# Side-chain recognition between a minibinder and carboxymuconolactone decarboxylase

The target, carboxymuconolactone decarboxylase from Burkholderia: MNPIEQNADLLHLFNPDGVRLANETVRPVFPDLVDKLASDIYGYAYRRPGIDLKTRHLVTLGVISAMGGCENQLRFQLGAALHLGISVEQIREVFIQVQVFAGNARAFNAAAIFKSVADEFQNNE

The starting minibinder, 72 residues long: QTLLELLKDARAKADDEDSISFADEKIDYNENEGGEQSPEDVVEGFVLMAMFKPGVSLESLKALKEIWDAAQ

Here is the predicted structure of the unmutated complex.
Amino acid sequence: MNPIEQNADLLHLFNPDGVRLANETVRPVFPDLVDKLASDIYGYAYRRPGIDLKTRHLVTLGVISAMGGCENQLRFQLGAALHLGISVEQIREVFIQVQVFAGNARAFNAAAIFKSVADEFQNNE
Amino acid sequence: QTLLELLKDARAKADDEDSISFADEKIDYNENEGGEQSPEDVVEGFVLMAMFKPGVSLESLKALKEIWDAAQ
């Protein structure tokens, strides 16, 4: 059983199709990197009990927003936050933290990406 | 050749013809300054996004894999 299948419970929470897409599309091309990412993120970091799943994901959003230059991953992780049931209000609080500690440019870029993600999420209703 | 150089070359050729596209991904690594994501982070972020988003080009993934392997 590969790391995608071993962590299907968490991958499904972030995107209902995540296990299928990973196994059918990406893993056949990039097996080693996919397996490492699934193991590190969902087999290790997101499996840790010290903070609950939603709290951990808010920390992830803050880190990625503050780093900058991670637009593809940030777009995914913001969408995953909505699938987890994290509210728009809670996500805005992350951008406030980023603004104060990492600067306006990082925070405004993340907010602009989030607007696009939130619009797509609402339209899929 | 380094991963950074390979990614920059592929990015620069994206407007020519059948070059792969990394869709506005930035590669601003400077070992003397730090701060921006590494070229490895760029590839990992794209692969992670592709694991969950339908419609990512198989050709782009294969081209990115070739670049990754060449940088070993």

The site combined a hydrophobic helical surface, including the target's Val29, Phe30, Leu33, Leu37 and Phe76, with a more polar rim around its Gly69, Asn72 and Arg106. The binder's helix 3 lay across the hydrophobic surface, while its helix 4 covered the target's Val29 and Phe30.

All structures and binding effects here were computed, not measured, and may be mistaken. Every substitution was made in the binder, and each variant was compared with the baseline, the best design up to that point.

## The rim and the flanking helices

The Glu36→Ile variant was predicted to bind neither better nor worse than the starting baseline. This loop position exchanged a salt bridge with the target's Arg106 for nonpolar contact with its Met67. Either the ion pair was worth little or the new packing compensated for it. The substitution was not kept.

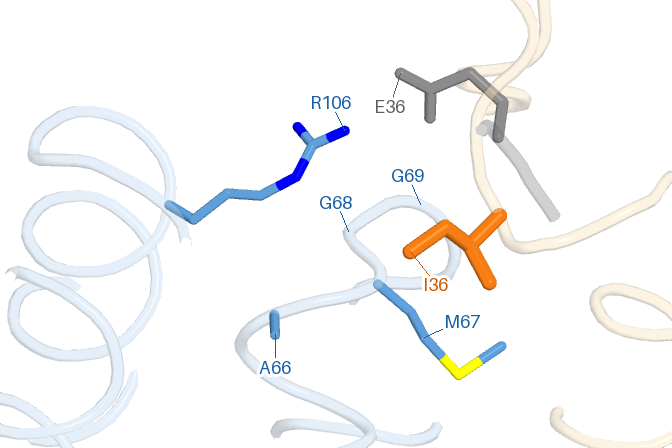
Glu36→Ile beside the target's Met67 and Arg106, with the old side chain gray, the new one orange and target residues blue. These views use one predicted model apiece and draw its polar contacts as dashes; some don't hold up in repeat predictions, and the text doesn't count them.

With Leu58→His and Lys65→Leu, predicted affinity declined steeply. In the baseline's helix 4, Leu58 had grazed the target's Thr25 and Val29, and Lys65 had rested against its Phe30. Lysine can lay its methylene groups on an aromatic ring while keeping its charge in water. The variant could not be placed reliably on the target, however, and neither change could be singled out.

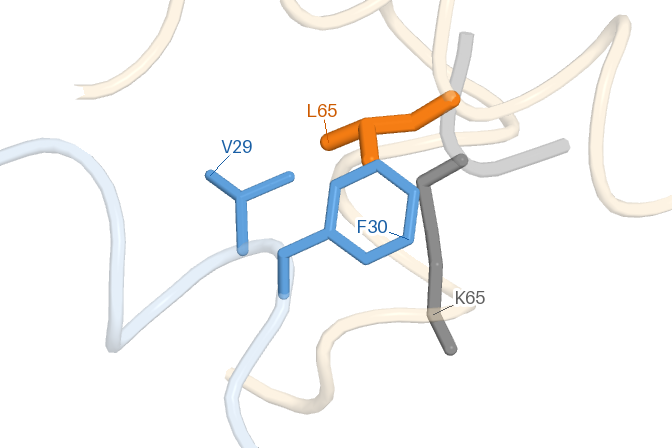
Lys65→Leu, overlaid on the earlier pose, near the target's Val29 and Phe30.

Ala14→Val, Glu17→Pro, Lys26→Gln and Phe46→Tyr together gave a better predicted binder, which became the baseline. Positions 14 and 17 had no stable target contact before or after. In helix 2, Gln26 donated a hydrogen bond to the backbone of the target's Gly69, where lysine had found no steady partner. In helix 3, Tyr46 packed against the target's Asn72, which phenylalanine had only brushed. The binder's Tyr29 and Val43 also gained contact with the target's Gly69 and Phe30, respectively, though some packing was lost elsewhere. A closer fit at the rim plausibly helped, but the gain belonged to the set.

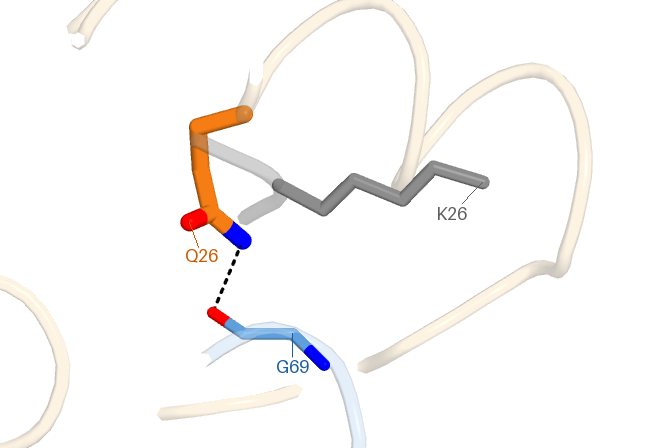
Lys26→Gln beside the target's Gly69.

## Helix 3 on the hydrophobic surface

The Gly45→Asn, Met51→Phe variant looked like a far worse binder in the prediction, with no dependable bound arrangement. Gly45 had lain just within reach of the target's Gln73. Met51, in the starting complex, had fitted among the target's Ala22, Val26 and Val34 and shared a backbone hydrogen bond with Ala22. A rigid ring replacing a flexible chain, or a side chain added at glycine, could have crowded the interface.

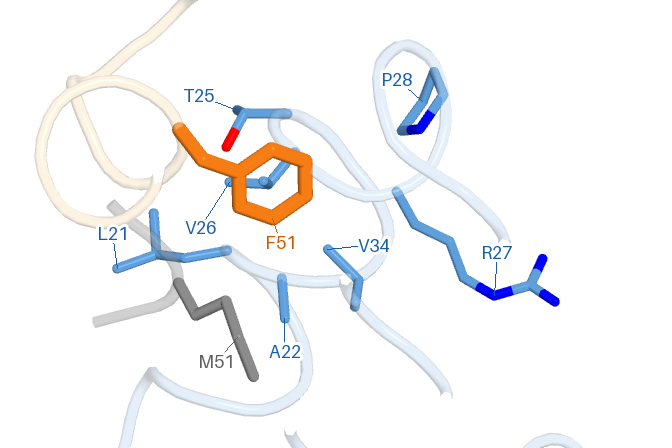
Met51→Phe, overlaid on the earlier pose, among the target's Ala22, Val26 and Val34.

Computed affinity for Glu44→Arg with Phe52→Ala fell far below the baseline, and the binding mode became uncertain. Glu44 had leaned on the target's Leu33, while Phe52 had nestled among its Leu11, Asn15, Gly18, Tyr42 and Phe76. Alanine would be expected to leave that pocket largely empty, although the accompanying charge reversal could also explain the loss.

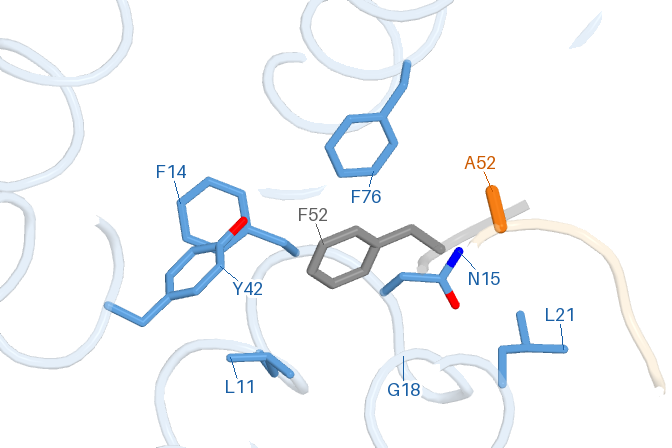
Phe52→Ala, overlaid on the earlier pose, among the target's Leu11, Asn15, Tyr42 and Phe76.

Glu44→Arg with Lys65→Asn made a much worse predicted binder, for which no convincing complex emerged. Glu44 had contacted the target's Leu33, and Lys65 had spanned its Val29 and Phe30, a patch that short, polar asparagine would probably cover poorly. The shared Arg44 drew suspicion, but had not been isolated.

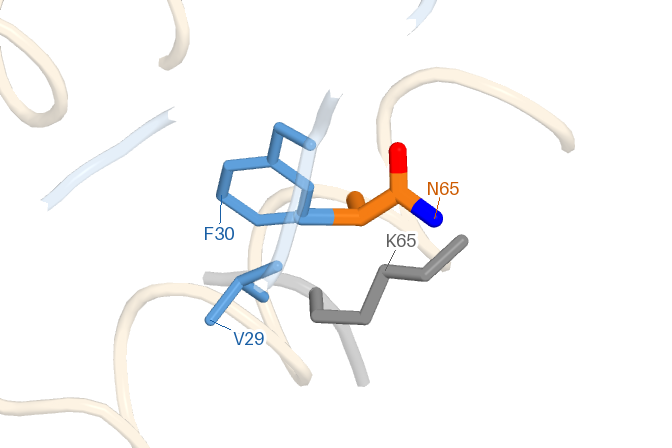
Lys65→Asn near the target's Val29 and Phe30.

The variant combining Glu44→Leu, Gly45→Ala, Leu48→Ala and Ala50→Glu was modelled as far worse than the baseline and had no reliable pose. Leu48 had packed against the target's Ile41 and Gln73, and Ala50 had skimmed its Thr25 and Val26. Lost hydrophobic bulk and a charge beside valine were both plausible costs, inseparable from the changes facing the target's Leu33 and Gln73 at binder positions 44 and 45.

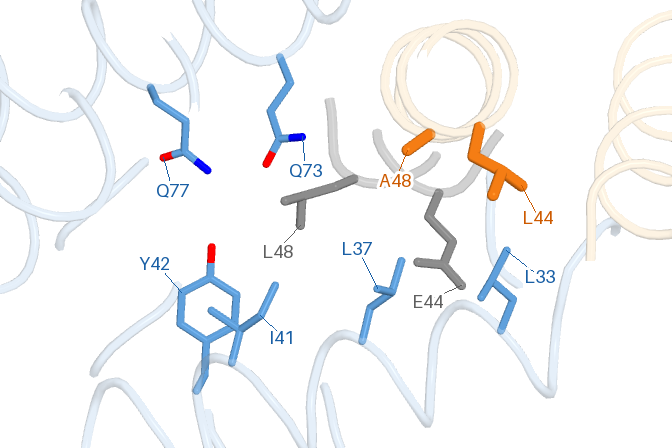
Leu48→Ala and Glu44→Leu, overlaid on the earlier pose, near the target's Leu33, Leu37, Ile41 and Gln73.

## Around the target's Asn72 and Val29

For Glu25→Tyr, predicted affinity declined. Glu25, in helix 2, had hydrogen-bonded to the target's Asn72, whereas tyrosine made only glancing contact with its Glu71. The binder's Leu48 regained contact with the target's Phe76, but this apparently did not repay the lost polar interaction.

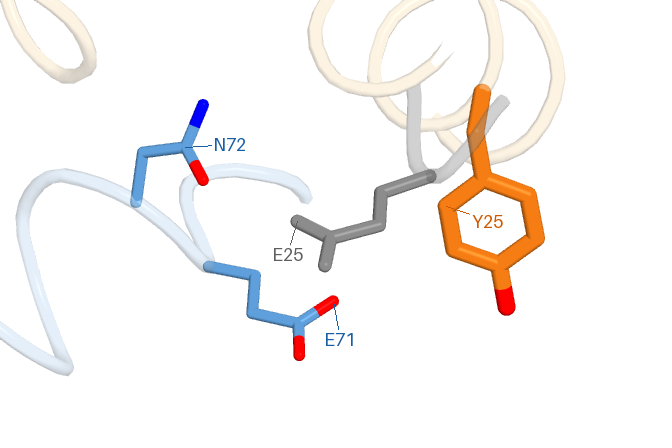
Glu25→Tyr beside the target's Glu71 and Asn72.

Lys62→Leu produced a far worse predicted binder, without a well-defined complex. This helix 4 lysine had scarcely reached the target's Val29, so its contacts did not explain the size of the effect.

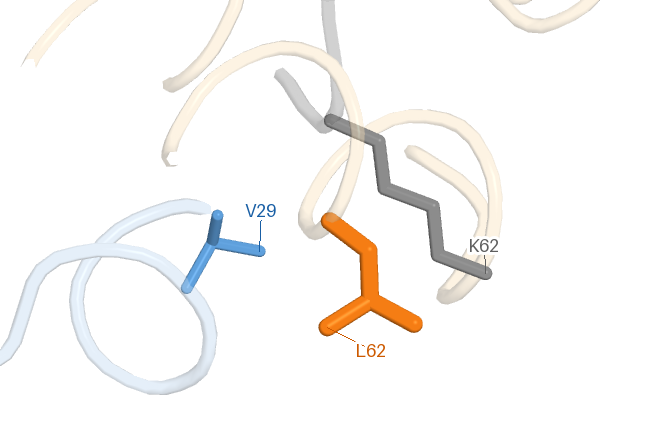
Lys62→Leu, overlaid on the earlier pose, near the target's Val29.

The Asn30→Leu, Met49→Tyr variant looked like a far better binder in the model and became the baseline. Position 30, in helix 2, had no steady target contact with either side chain. Met49 had touched the target's Asn72 and Phe76, and tyrosine retained only Asn72. The new interactions arose elsewhere: the binder's Ser21 hydrogen-bonded to the target's Asn72, and the binder's Glu25 engaged the target's Cys70 and the backbone of Glu71. This suggested an indirect effect on how helix 2 was seated.

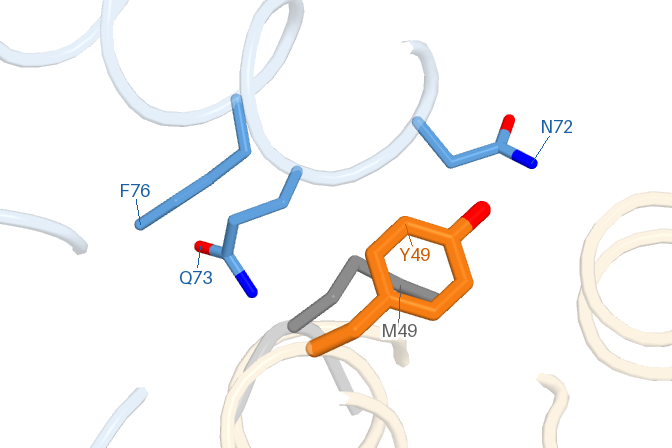
Met49→Tyr near the target's Asn72, Gln73 and Phe76.

When Lys62→Leu was repeated on this baseline, expected affinity again dropped sharply and no trustworthy pose remained. Contact between the lysine and the target's Val29 had still been marginal, so its role may have lain within the binder itself.

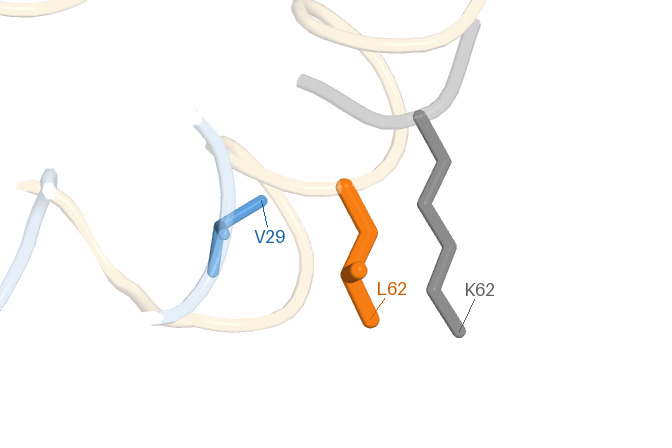
Lys62→Leu beside the target's Val29.

Glu25→Asp with Leu61→Met gave a much worse computed binder that could not be positioned with confidence. Glu25 had lain along the target's Gly69 to Glu71, hydrogen-bonding to the backbone of Glu71 and Asn72 and to the Asn72 side chain. Aspartate, one methylene shorter, might not reach those partners. Leu61 had covered the target's Val26, Val29 and Phe30, so disturbed helix 4 packing was also possible.

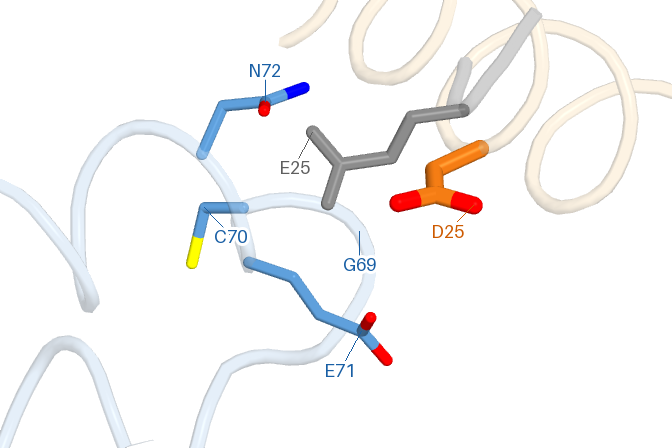
Glu25→Asp, overlaid on the earlier pose, beside the target's Gly69, Cys70, Glu71 and Asn72.

## Polar side chains along the interface

The Glu44→Arg variant, now with no other change, was predicted to bind far worse than the baseline and lacked a settled pose. Arginine alone was thus sufficient for a large loss in this background. Glutamate's only target contact had been with Leu33, so no broken salt bridge across the interface explained it. Greater bulk or altered electrostatics within the binder may have been responsible.

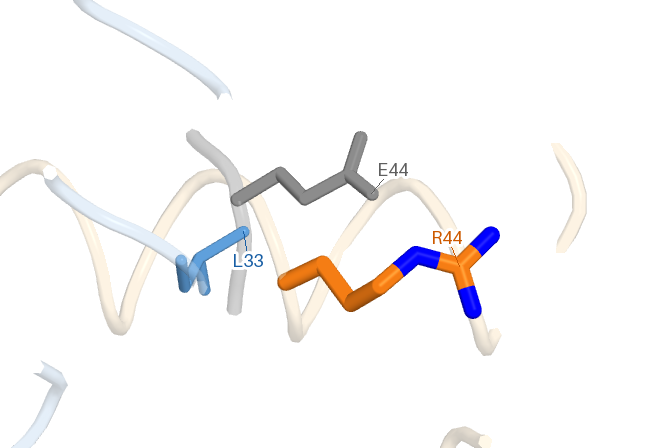
Glu44→Arg, overlaid on the earlier pose, near the target's Leu33.

With the reversion Gln26→Lys, modelled affinity fell steeply and the complex became uncertain. This isolated one of the substitutions adopted earlier as a group. The neutral amide, which had bonded to the backbone of the target's Gly69, appeared to suit that loop much better than a longer, charged amine.

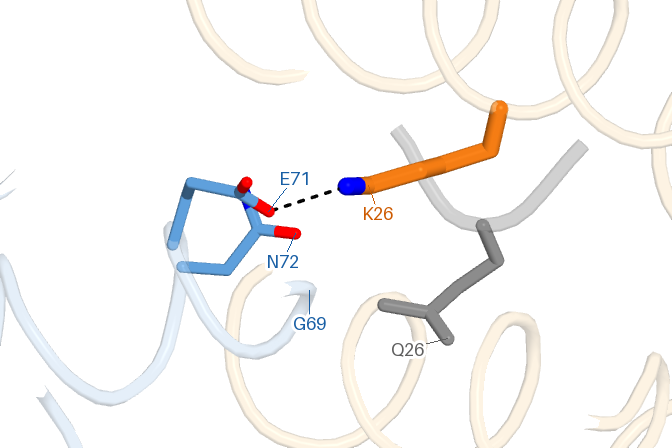
Gln26→Lys near the target's Gly69, Glu71 and Asn72.

Glu33→Gln with Lys65→Met yielded a far worse predicted binder. Neutralizing loop residue 33 reduced a salt bridge with the target's Arg106 to a faint contact. Met65 still met the target's Phe30 but no longer its Val29, and the binder's Phe52 lost contact with the target's Phe14. Either substitution could have carried the cost.

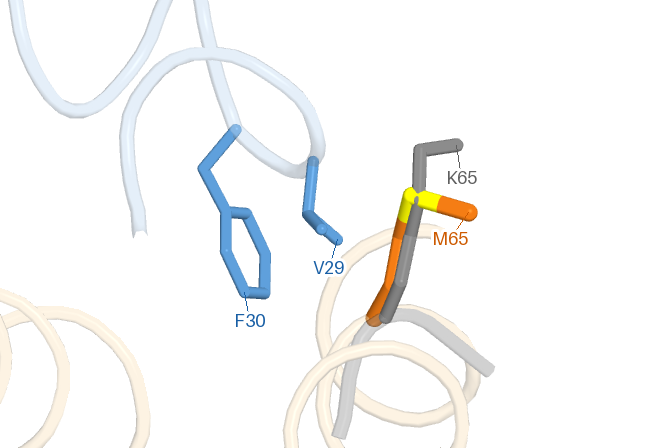
Lys65→Met beside the target's Val29 and Phe30.

## The aromatic pocket and the neighbouring rim

The Val47→Met, Phe52→Tyr variant looked far worse than the baseline in predicted binding. Tyr52 preserved the pocket contacts and added a hydrogen bond to the target's Tyr42. Met47 kept the target's Phe30 and Leu33 but traded its Val34 and Leu37 for Val26. At the rim, the binder's Ser21 and Glu25 lost hydrogen bonds to the target's Asn72 and Glu71, respectively. The larger side chains may have shifted the binder, outweighing the new bond.

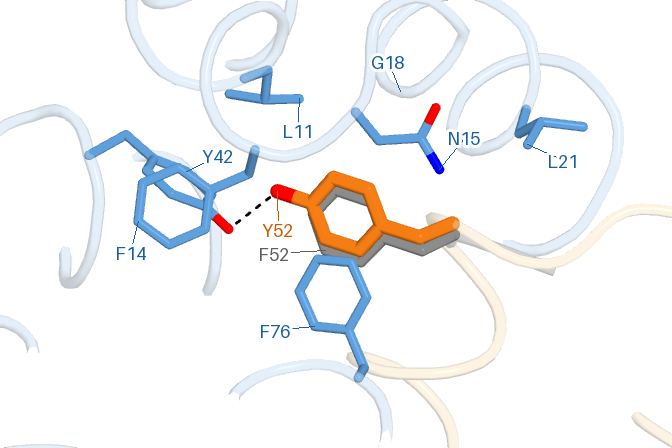
Phe52→Tyr among the target's Phe14, Asn15, Tyr42 and Phe76.

For Ser21→Ala with Glu33→Ile, computed affinity showed a large decline. Ser21 had hydrogen-bonded to the target's Asn72, and Glu33 had paired with its Arg106. Neither nonpolar replacement held a target contact, and the binder's Phe52 again parted from the target's Phe14. The result was consistent with useful polar anchoring, without showing which anchor mattered more.

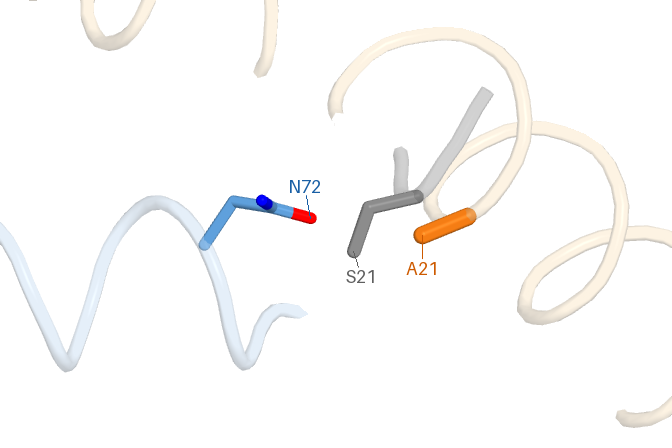
Ser21→Ala beside the target's Asn72.

The reversion Tyr49→Met gave a better predicted binder and was kept. Methionine packed against the target's Phe76 in place of tyrosine's contact with Asn72, and a flexible thioether generally suits an aromatic neighbour. The binder's Leu48 also reached that ring, its Glu44 met the target's Leu37, and its Glu25 bonded to the target's Cys70 backbone, although Leu48 and Phe52 gave up other contacts. With methionine restored, only Asn30→Leu remained from the earlier pair, which identified it as the source of that gain despite its lack of target contact.

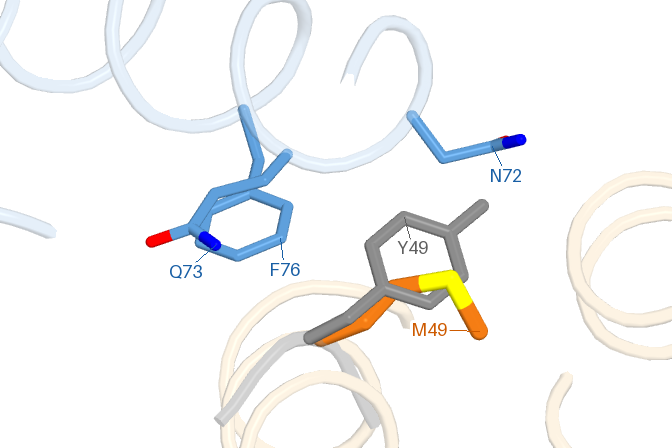
Tyr49→Met near the target's Asn72, Gln73 and Phe76.

## The assembled interface

This last variant was the best overall, with a confidently modelled interface and far better predicted binding than the start. It carried Ala14→Val, Glu17→Pro, Lys26→Gln, Asn30→Leu and Phe46→Tyr.

Its sequence: QTLLELLKDARAKVDDPDSISFADEQIDYLENEGGEQSPEDVVEGYVLMAMFKPGVSLESLKALKEIWDAAQ

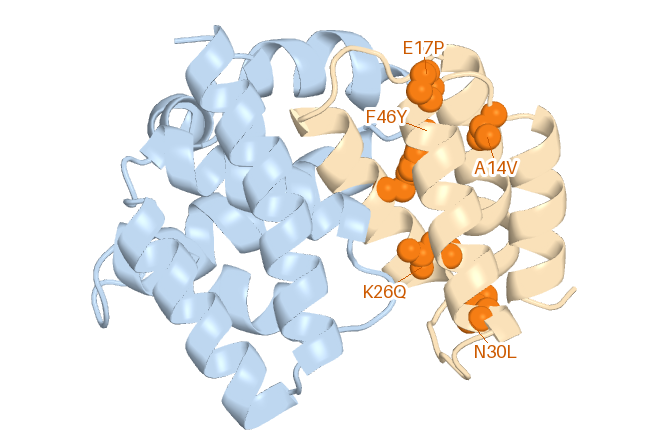
The final complex, with the target pale blue, the binder pale orange and side chains that differ from the start as orange spheres.

The predictions favored a hydrophobic centre held beside a precisely fitted polar rim. The binder's Val47, Leu48, Met49, Met51 and Phe52 formed that centre, with methionine preferred over tyrosine at 49, while its Leu61, Lys65 and Trp68 covered the target's Phe30. At the rim, the favored binder residues were serine at 21 and glutamate at 25 for the target's Asn72 and adjoining backbone, glutamine at 26 for its Gly69, and glutamate at 33 for its Arg106. Leucine was favored at binder position 30, probably for an indirect structural reason.

The predictions argued most directly against Tyr25, Lys26, Arg44 and Leu62 in the binder. Less certainly, because the changes came in combinations, they disfavored shrinking Leu48 or Phe52, enlarging Gly45, Val47, Met51 or Phe52, shortening Glu25, replacing Lys65, and removing the hydroxyl at 21 or the charge at 33.